Client: The target is bacterial SdhE, an FAD assembly factor: MNDLETDARRTLWRSRRGLLELDLLLPPFTRARYQLLDAAERAAYRALLEREDTEIWSWLQHRTTPDAPELLSIVEAILRFNTCAAQHAELN

The starting nanobody, numbered sequentially, is: QVQLQESGGGLVQAGGSLRLSCAASGRTEDIYVMGWFRKAPGKEREFVAAIFLDDGTKYYADSVKGRFAFSRDNAKNTVYLQMNSLKPEDTAVYYCVADPDDDDDNFGNYREEYWGQGTQVTVSS

Backbone model:
Amino acid sequence: MNDLETDARRTLWRSRRGLLELDLLLPPFTRARYQLLDAAERAAYRALLEREDTEIWSWLQHRTTPDAPELLSIVEAILRFNTCAAQHAELN
Amino acid sequence: QVQLQESGGGLVQAGGSLRLSCAASGRTEDIYVMGWFRKAPGKEREFVAAIFLDDGTKYYADSVKGRFAFSRDNAKNTVYLQMNSLKPEDTAVYYCVADPDDDDDNFGNYREEYWGQGTQVTVSS
Repeated sequence: MNDLETDARRTLWRSRRGLLELDLLLPPFTRARYQLLDAAERAAYRALLEREDTEIWSWLQHRTTPDAPELLSIVEAILRFNTCAAQHAELN
Repeated sequence: QVQLQESGGGLVQAGGSLRLSCAASGRTEDIYVMGWFRKAPGKEREFVAAIFLDDGTKYYADSVKGRFAFSRDNAKNTVYLQMNSLKPEDTAVYYCVADPDDDDDNFGNYREEYWGQGTQVTVSS
């Protein structure tokens, strides 16, 4: 397994939080998108995963905004990836 | 292929301790992560703890930090979860998980981790 694949598998594990709201969003994004990110984007995502669950969730709900532009960019990417699930929930 | 065998579950009073073990066998040389998940009735499976085997870094779910401790025995391909100060809400089937790096990485196949059969932990009040 190459270094990117190893990094992706480790990052997938890091994205599992034991909090249902985040576990519905972060691991699916990691599986589908992480290896398509460039190196700077991957580093920003790993930095996001070092933050507390309540802070990450607050960003994903648009209640607060990250103060780093690279973190904001990754939050937006996570939300775009999950747009189909959000649109489905609105129809219910 | 990897086989995982959990042990050490049981019945314990609140405030007590248990030590779970997970022995890995088969093609274990490429395992990069081992972890524990748990499933309580009526709840989704939830992450408990993981260890990255290359550097020994450990991560815990917020609900178990300070109470649970992960360790390993490299010579036996065995990891342990020491569970202290147990609470009734820790009652669940605990699963050992291993992520060896020889699976197909196509989209939709990322979930090819190996899972044990689970060991029951019951914490009575």

Consultant: Every structure and binding verdict here is a prediction from modelling, not a measurement.

Client: Binder Tyr32 touches target Met1 and Thr6, while binder Phe107 grazes target Arg31. Would Y32F+F107Y strengthen binding?

Consultant: Yes, predicted binding gets stronger, and this becomes the parent sequence. Phe32 lies against target Thr6, Arg9 and Arg10, while Tyr107 has no lasting contact. Losing the hydroxyl may let ring 32 settle against the arginines' hydrocarbon stems, though neither swap is isolated.

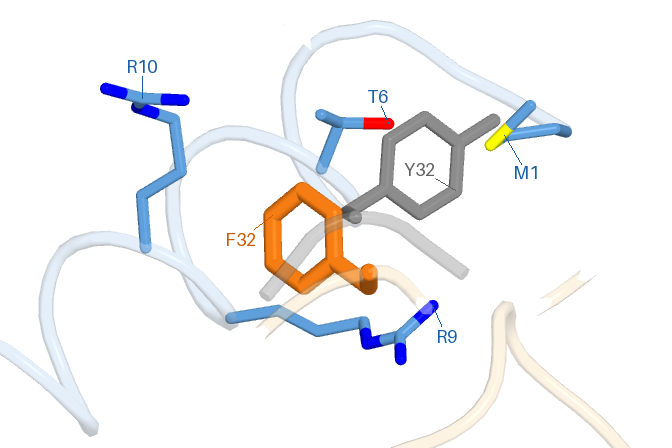
Y32F beside target Met1, Thr6, Arg9 and Arg10, with old side chains gray, new ones orange and target residues blue. Each close-up shows one of several predicted models, with close polar atoms joined by dashes; a bond that most other predictions lack is treated as absent in the text.

Client: Asp99 and Asp101 both salt-bridge target Arg9, and Asp99 also hydrogen-bonds to target Trp13. What's the likely effect of D99L+D101T?

Consultant: A large predicted loss, with no reliable binding arrangement. Removing both acids probably leaves Arg9 without a charged partner.

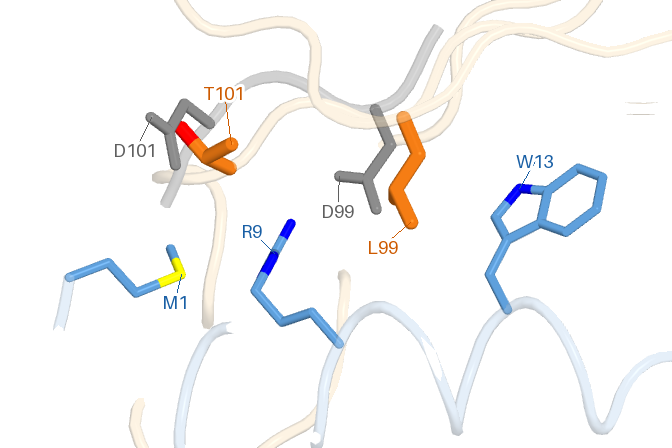
D99L+D101T near target Met1, Arg9 and Trp13.

Client: Asp102 grazes target Arg9, Gly108 grazes target Arg31, and Arg111 has no steady partner. Would D102L+G108W+R111K be worth keeping?

Consultant: No, predicted binding declines sharply, and the model cannot place the binder confidently. Such faint contacts don't explain that; the CDR3 loop's shape may suffer.

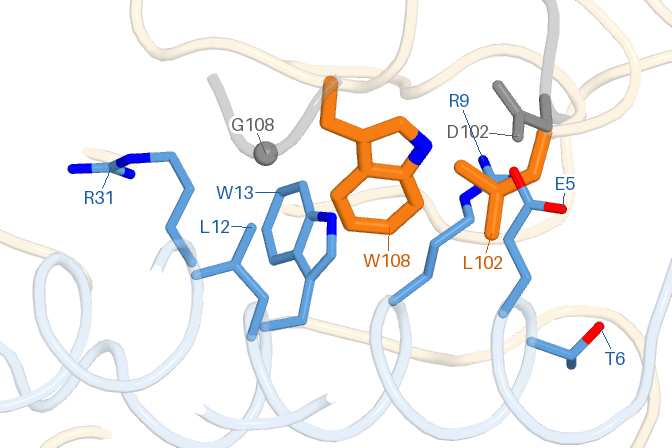
G108W and D102L, overlaid on the parent's pose, near target Arg9, Trp13 and Arg31.

Client: Thr57 skims target Arg10, Asp101 pairs with target Arg9, and Tyr110 rests on target Arg31. Is T57D+D101L+Y110E a stronger binder?

Consultant: Yes, it is predicted stronger and becomes the parent sequence. Asp57 salt-bridges Arg10, Leu101 meets target Met1, and Glu110 has no steady contact. The new charge pair and hydrophobic contact may outweigh the losses, especially with Asp99 still serving Arg9.

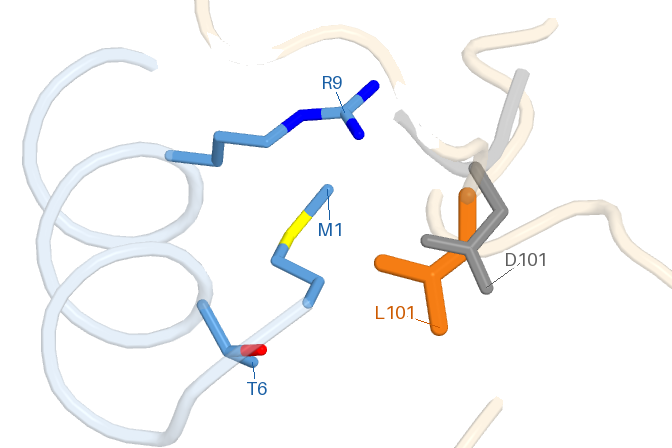
D101L near target Met1, Thr6 and Arg9.

Client: Phe52 contacts target Arg10, Trp13 and Arg14, Asp99 holds target Arg9 and Trp13, and Arg111 sits near that same Arg9. Would F52Y+D99H+R111T strengthen binding?

Consultant: No, it is expected to weaken greatly. Tyr52 hydrogen-bonds to Arg10's backbone but leaves Trp13 and Arg14. His99 keeps Trp13 but loses the salt bridge. Those losses probably outweigh any relief from Thr111 removing a repulsion.

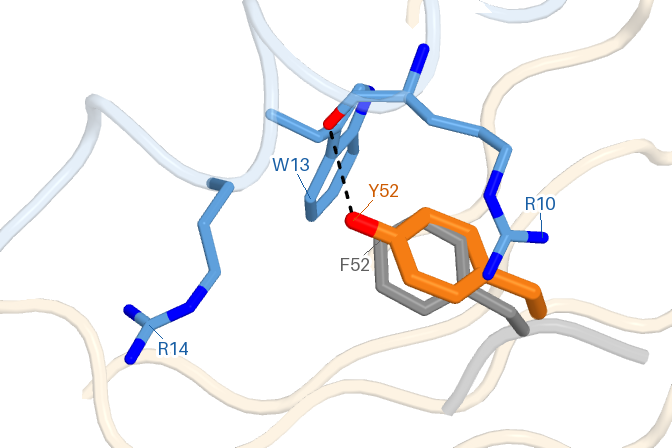
F52Y near target Arg10, Trp13 and Arg14.

Client: Phe52 has those same partners, Leu101 touches target Met1, and Asp102 brushes target Met1 and Arg9. What's the likely effect of F52Q+L101Y+D102Y?

Consultant: Likely a large loss in modelled binding. Gln52 hydrogen-bonds to Arg10 but gives up Trp13 and Arg14. Tyr101 adds target Thr6, and Tyr102 only grazes Met1. The missing ring at 52 is a plausible cause.

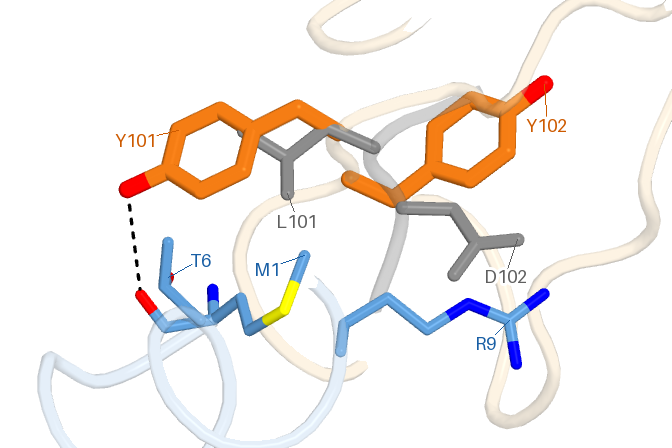
L101Y+D102Y near target Met1, Thr6 and Arg9.

Client: Tyr59 leans on target Arg14, and Glu113 salt-bridges target Arg16. Would Y59H+E113R be worth adopting?

Consultant: No, predicted binding falls steeply, and no dependable complex emerges. Arg113 would put positive charge beside Arg16, and histidine may cover Arg14 less well.

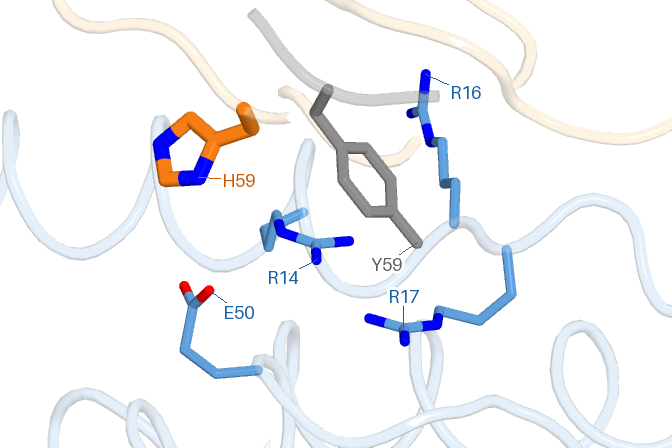
Y59H near target Arg14, Arg16 and Arg17.

Client: Val33 touches target Trp13, and Tyr59 touches target Arg14. Is V33A+Y59F a stronger binder?

Consultant: Yes, stronger by prediction, and it becomes the parent sequence. Both positions keep their partners, so the contacts don't explain the gain. Alanine may give the bulky Trp13 more room.

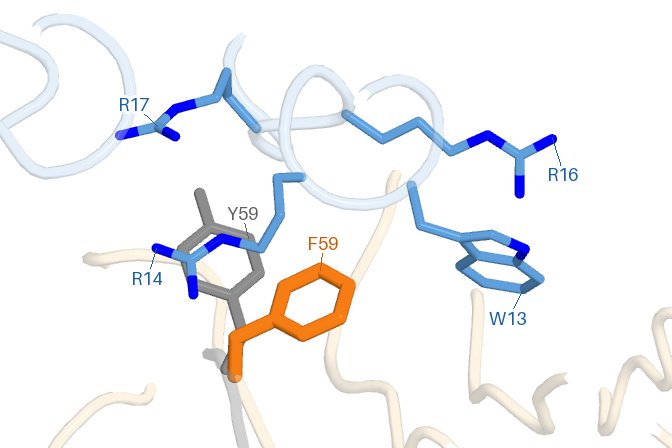
Y59F near target Trp13, Arg14, Arg16 and Arg17.

Client: Phe59 rests on target Arg14, and Gly108 has no steady contact. Would F59Y+G108L strengthen binding?

Consultant: No, predicted binding stays about the same, so the parent sequence stands. Tyr59 adds hydrogen bonds to the backbone of target Trp13 and Arg14, while Leu108 finds no partner. Either ring seems acceptable at 59, hinting that Ala33 drives the previous gain.

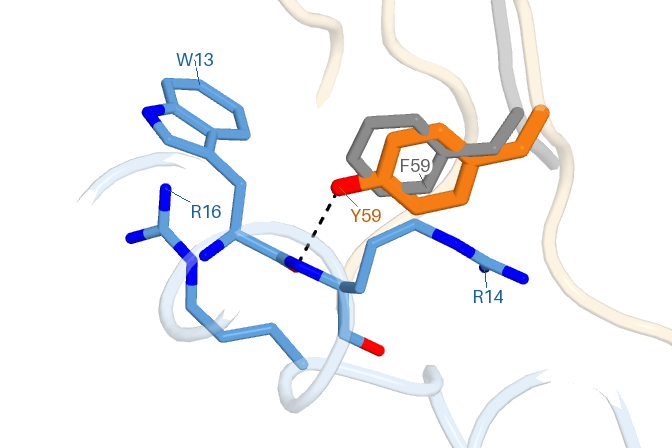
F59Y near target Trp13, Arg14 and Arg16.

Client: Phe52 and Phe59 share target Arg14, and both Phe52 and Asp99 touch target Trp13. What's the likely effect of F52Y+F59L+D99G?

Consultant: A heavy predicted loss, with no trustworthy placement. Glycine cannot pair with target Arg9 and leucine lacks a flat ring, but the blame can't be divided.

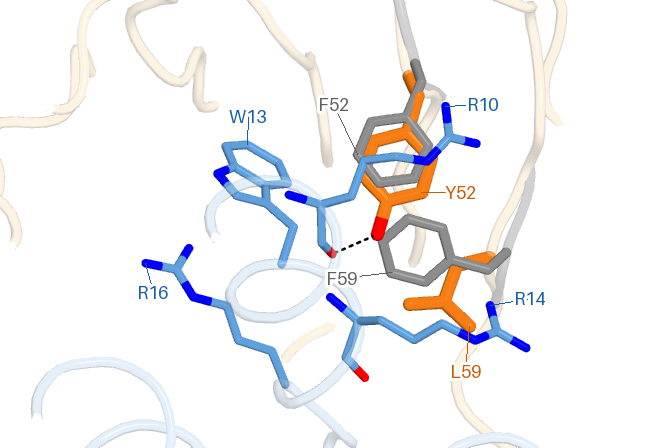
F52Y+F59L near target Arg10, Trp13, Arg14 and Arg16.

Client: Gly35 only brushes target Trp13, and Asp54 salt-bridges target Arg10. Would G35S+D54G be worth keeping?

Consultant: No, computed binding declines severely, leaving the binder's position uncertain. Serine may crowd Trp13, while Arg10 would lose an acidic partner.

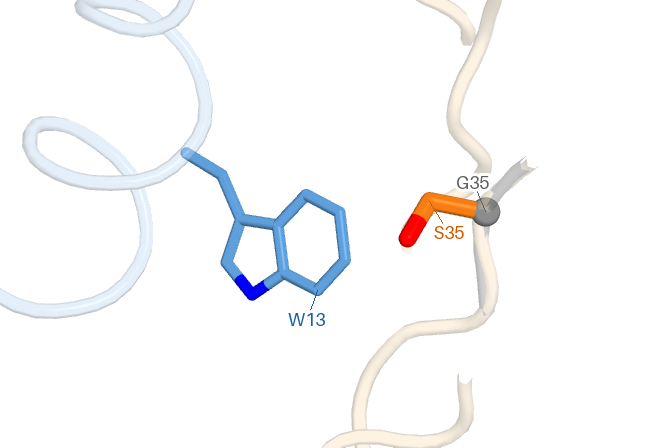
G35S, overlaid on the parent's pose, beside target Trp13.

Client: Phe32 now spans target Met1, Thr6, Arg9, Arg10 and Trp13, with Gly35 just reaching the last. Is F32E+G35V a stronger binder?

Consultant: No, it is predicted far weaker, with no convincing fit. Despite the nearby arginines, glutamate probably cannot replace the ring's broad surface, and valine may obstruct Trp13.

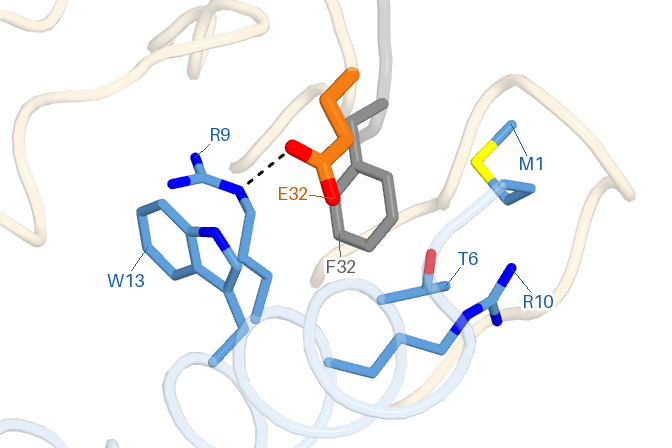
F32E near target Met1, Thr6, Arg9, Arg10 and Trp13.

Client: Gly35 skims target Trp13, and Phe59 covers target Arg14. Would G35L+F59N strengthen binding?

Consultant: No, expect it to weaken greatly. Leu35 touches Trp13, but binder Ala33, Phe47 and Ala50 all lose it, suggesting that leucine fills the space Trp13 needs. Asn59 hardly reaches Arg14.

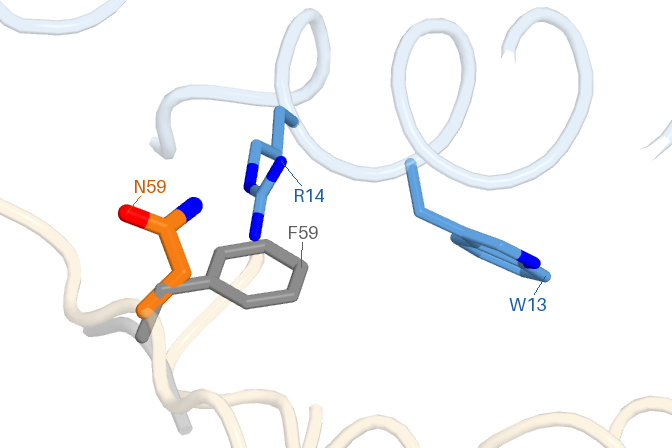
F59N near target Trp13 and Arg14.

Client: Asp99 grips target Arg9 and Trp13, and Glu113 pairs with target Arg16. What's the likely effect of D99A+E113V?

Consultant: Likely a large drop in predicted binding. Ala99 still touches Trp13 without the hydrogen bond, and Val113 disengages. Both salt bridges vanish, probably loosening the fit, as binder Phe32 and Phe47 also shed contacts.

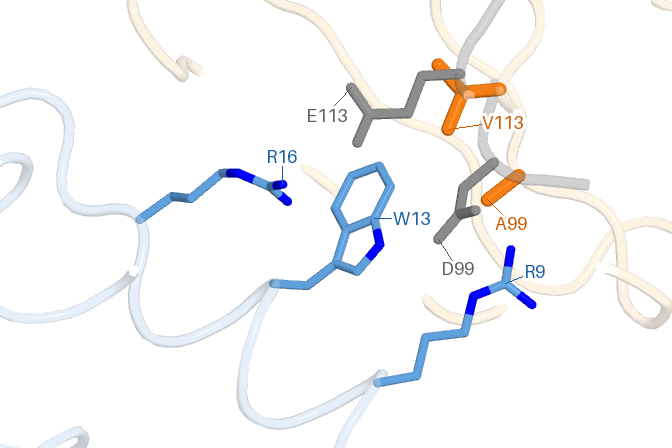
D99A+E113V near target Arg9, Trp13 and Arg16.

Client: Phe32 covers its patch from target Met1 to Trp13, and Gly35 grazes Trp13. Would F32V+G35P be worth adopting?

Consultant: No, modelled binding declines drastically. Val32 merely brushes target Arg9. Pro35 touches Trp13, which loses binder Ala33 and Ala50, and Glu113's salt bridge breaks. Position 32 seems to need bulk, and 35 empty space.

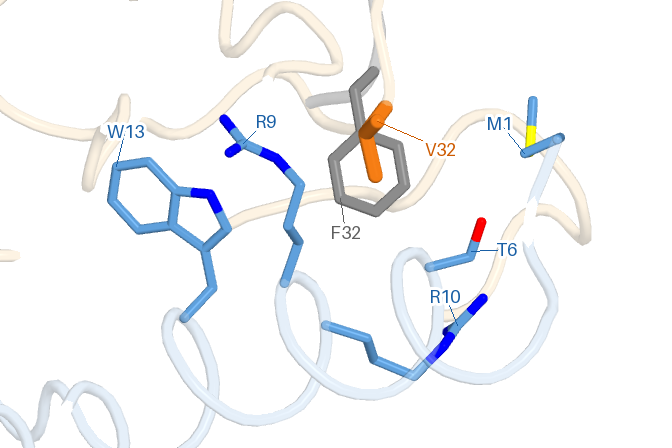
F32V near target Met1, Thr6, Arg9, Arg10 and Trp13.

Client: Phe52 lies against target Arg10, Trp13 and Arg14, and Glu113 salt-bridges target Arg16. Is F52W+E113W a stronger binder?

Consultant: No, it is predicted to bind about as well, so the parent sequence stays. Trp52 keeps the same partners, and Trp113 touches Trp13. Binder Glu110 takes over the bridge to Arg16, which may explain why Glu113 is dispensable here.

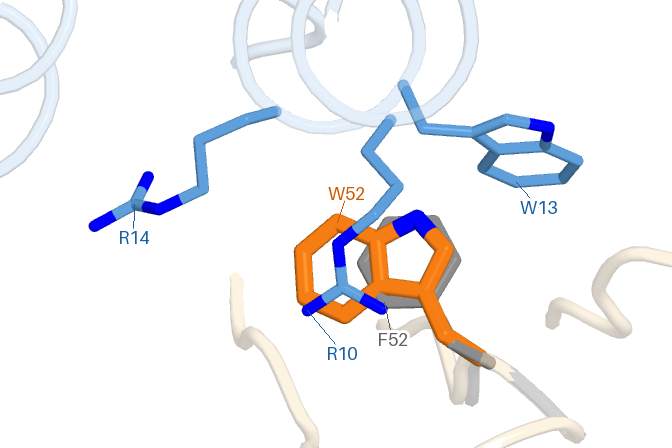
F52W near target Arg10, Trp13 and Arg14.

Client: Ala50 touches target Trp13, and Gly35 does so faintly. Would G35L+A50D strengthen binding?

Consultant: No, predicted binding weakens greatly. Asp50 salt-bridges target Arg14, but Leu35 again meets Trp13 while binder Ala33 and Phe47 lose it, and Glu113 releases target Arg16. A new charge pair apparently cannot rescue a disturbed pocket.

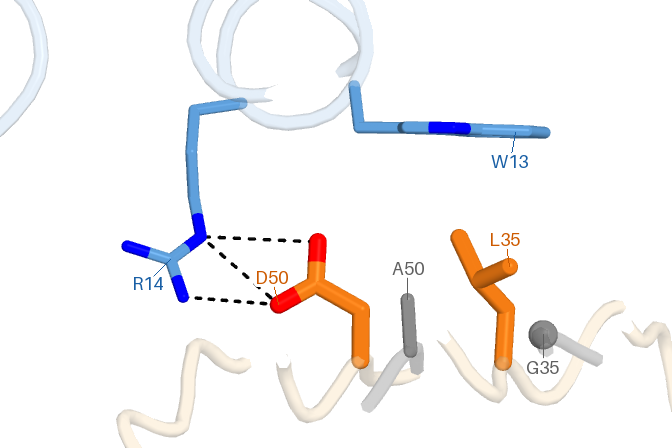
A50D and G35L near target Trp13 and Arg14.

Client: Phe52 contacts target Arg10, Trp13 and Arg14, and Pro100's backbone hydrogen-bonds to target Arg9. What's the likely effect of F52E+P100D?

Consultant: A large predicted loss, with the binder docking differently. Glu52 salt-bridges Arg9 and hydrogen-bonds to Trp13, while Asp100 has no lasting contact. Losing both the ring and proline's rigidity may undo the earlier fit.

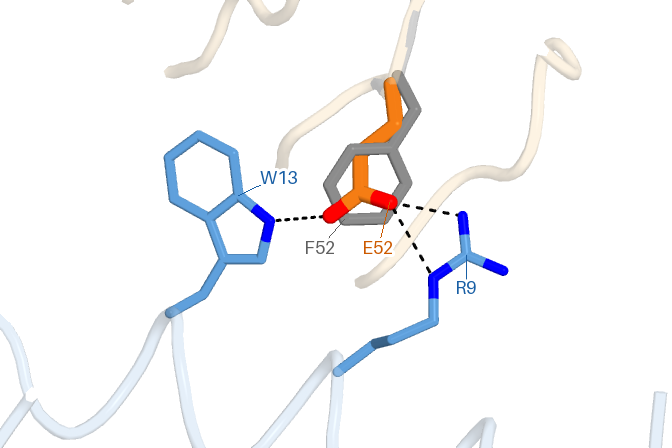
F52E near target Arg9 and Trp13, with the parent overlaid on the mutant's pose.

Client: Which design comes out best?

Consultant: The one carrying Y32F+V33A+T57D+Y59F+D101L+F107Y+Y110E. It is predicted to bind far better than the start, with moderate confidence in its interface: QVQLQESGGGLVQAGGSLRLSCAASGRTEDIFAMGWFRKAPGKEREFVAAIFLDDGDKFYADSVKGRFAFSRDNAKNTVYLQMNSLKPEDTAVYYCVADPLDDDDNYGNEREEYWGQGTQVTVSS

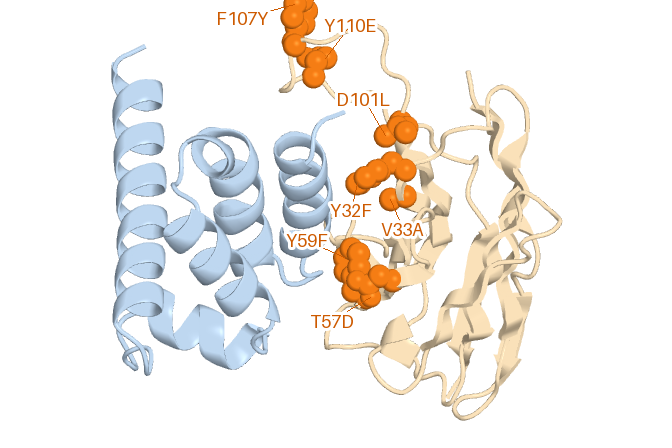
The final complex, with the target pale blue, the binder pale orange and side chains differing from the start as orange spheres.

Client: What does this target want from a binder?

Consultant: The predictions favor a roomy, hydrophobic pocket for target Trp13, with acids for the surrounding arginines. Binder Ala33, Gly35 and Ala50 leave space, while Phe37, Phe47 and Phe52 supply aromatic walls. Broad rings suit 32, 52 and 59: Phe at 32, Phe or perhaps Trp at 52, and Phe or Tyr at 59.

Binder Asp54, Asp55 and Asp57 pair with target Arg10. Binder Asp99 serves target Arg9 and Trp13, Pro100's backbone also holds Arg9, and Leu101 meets target Met1. Target Arg16 favors an acidic partner, from Glu113 or Glu110.

The predictions argue against enlarging Gly35, replacing Asp99, trading the rings for small or polar side chains, and placing positive charge by Arg16. Every mutant combines swaps, so these preferences are inferred from recurring patterns.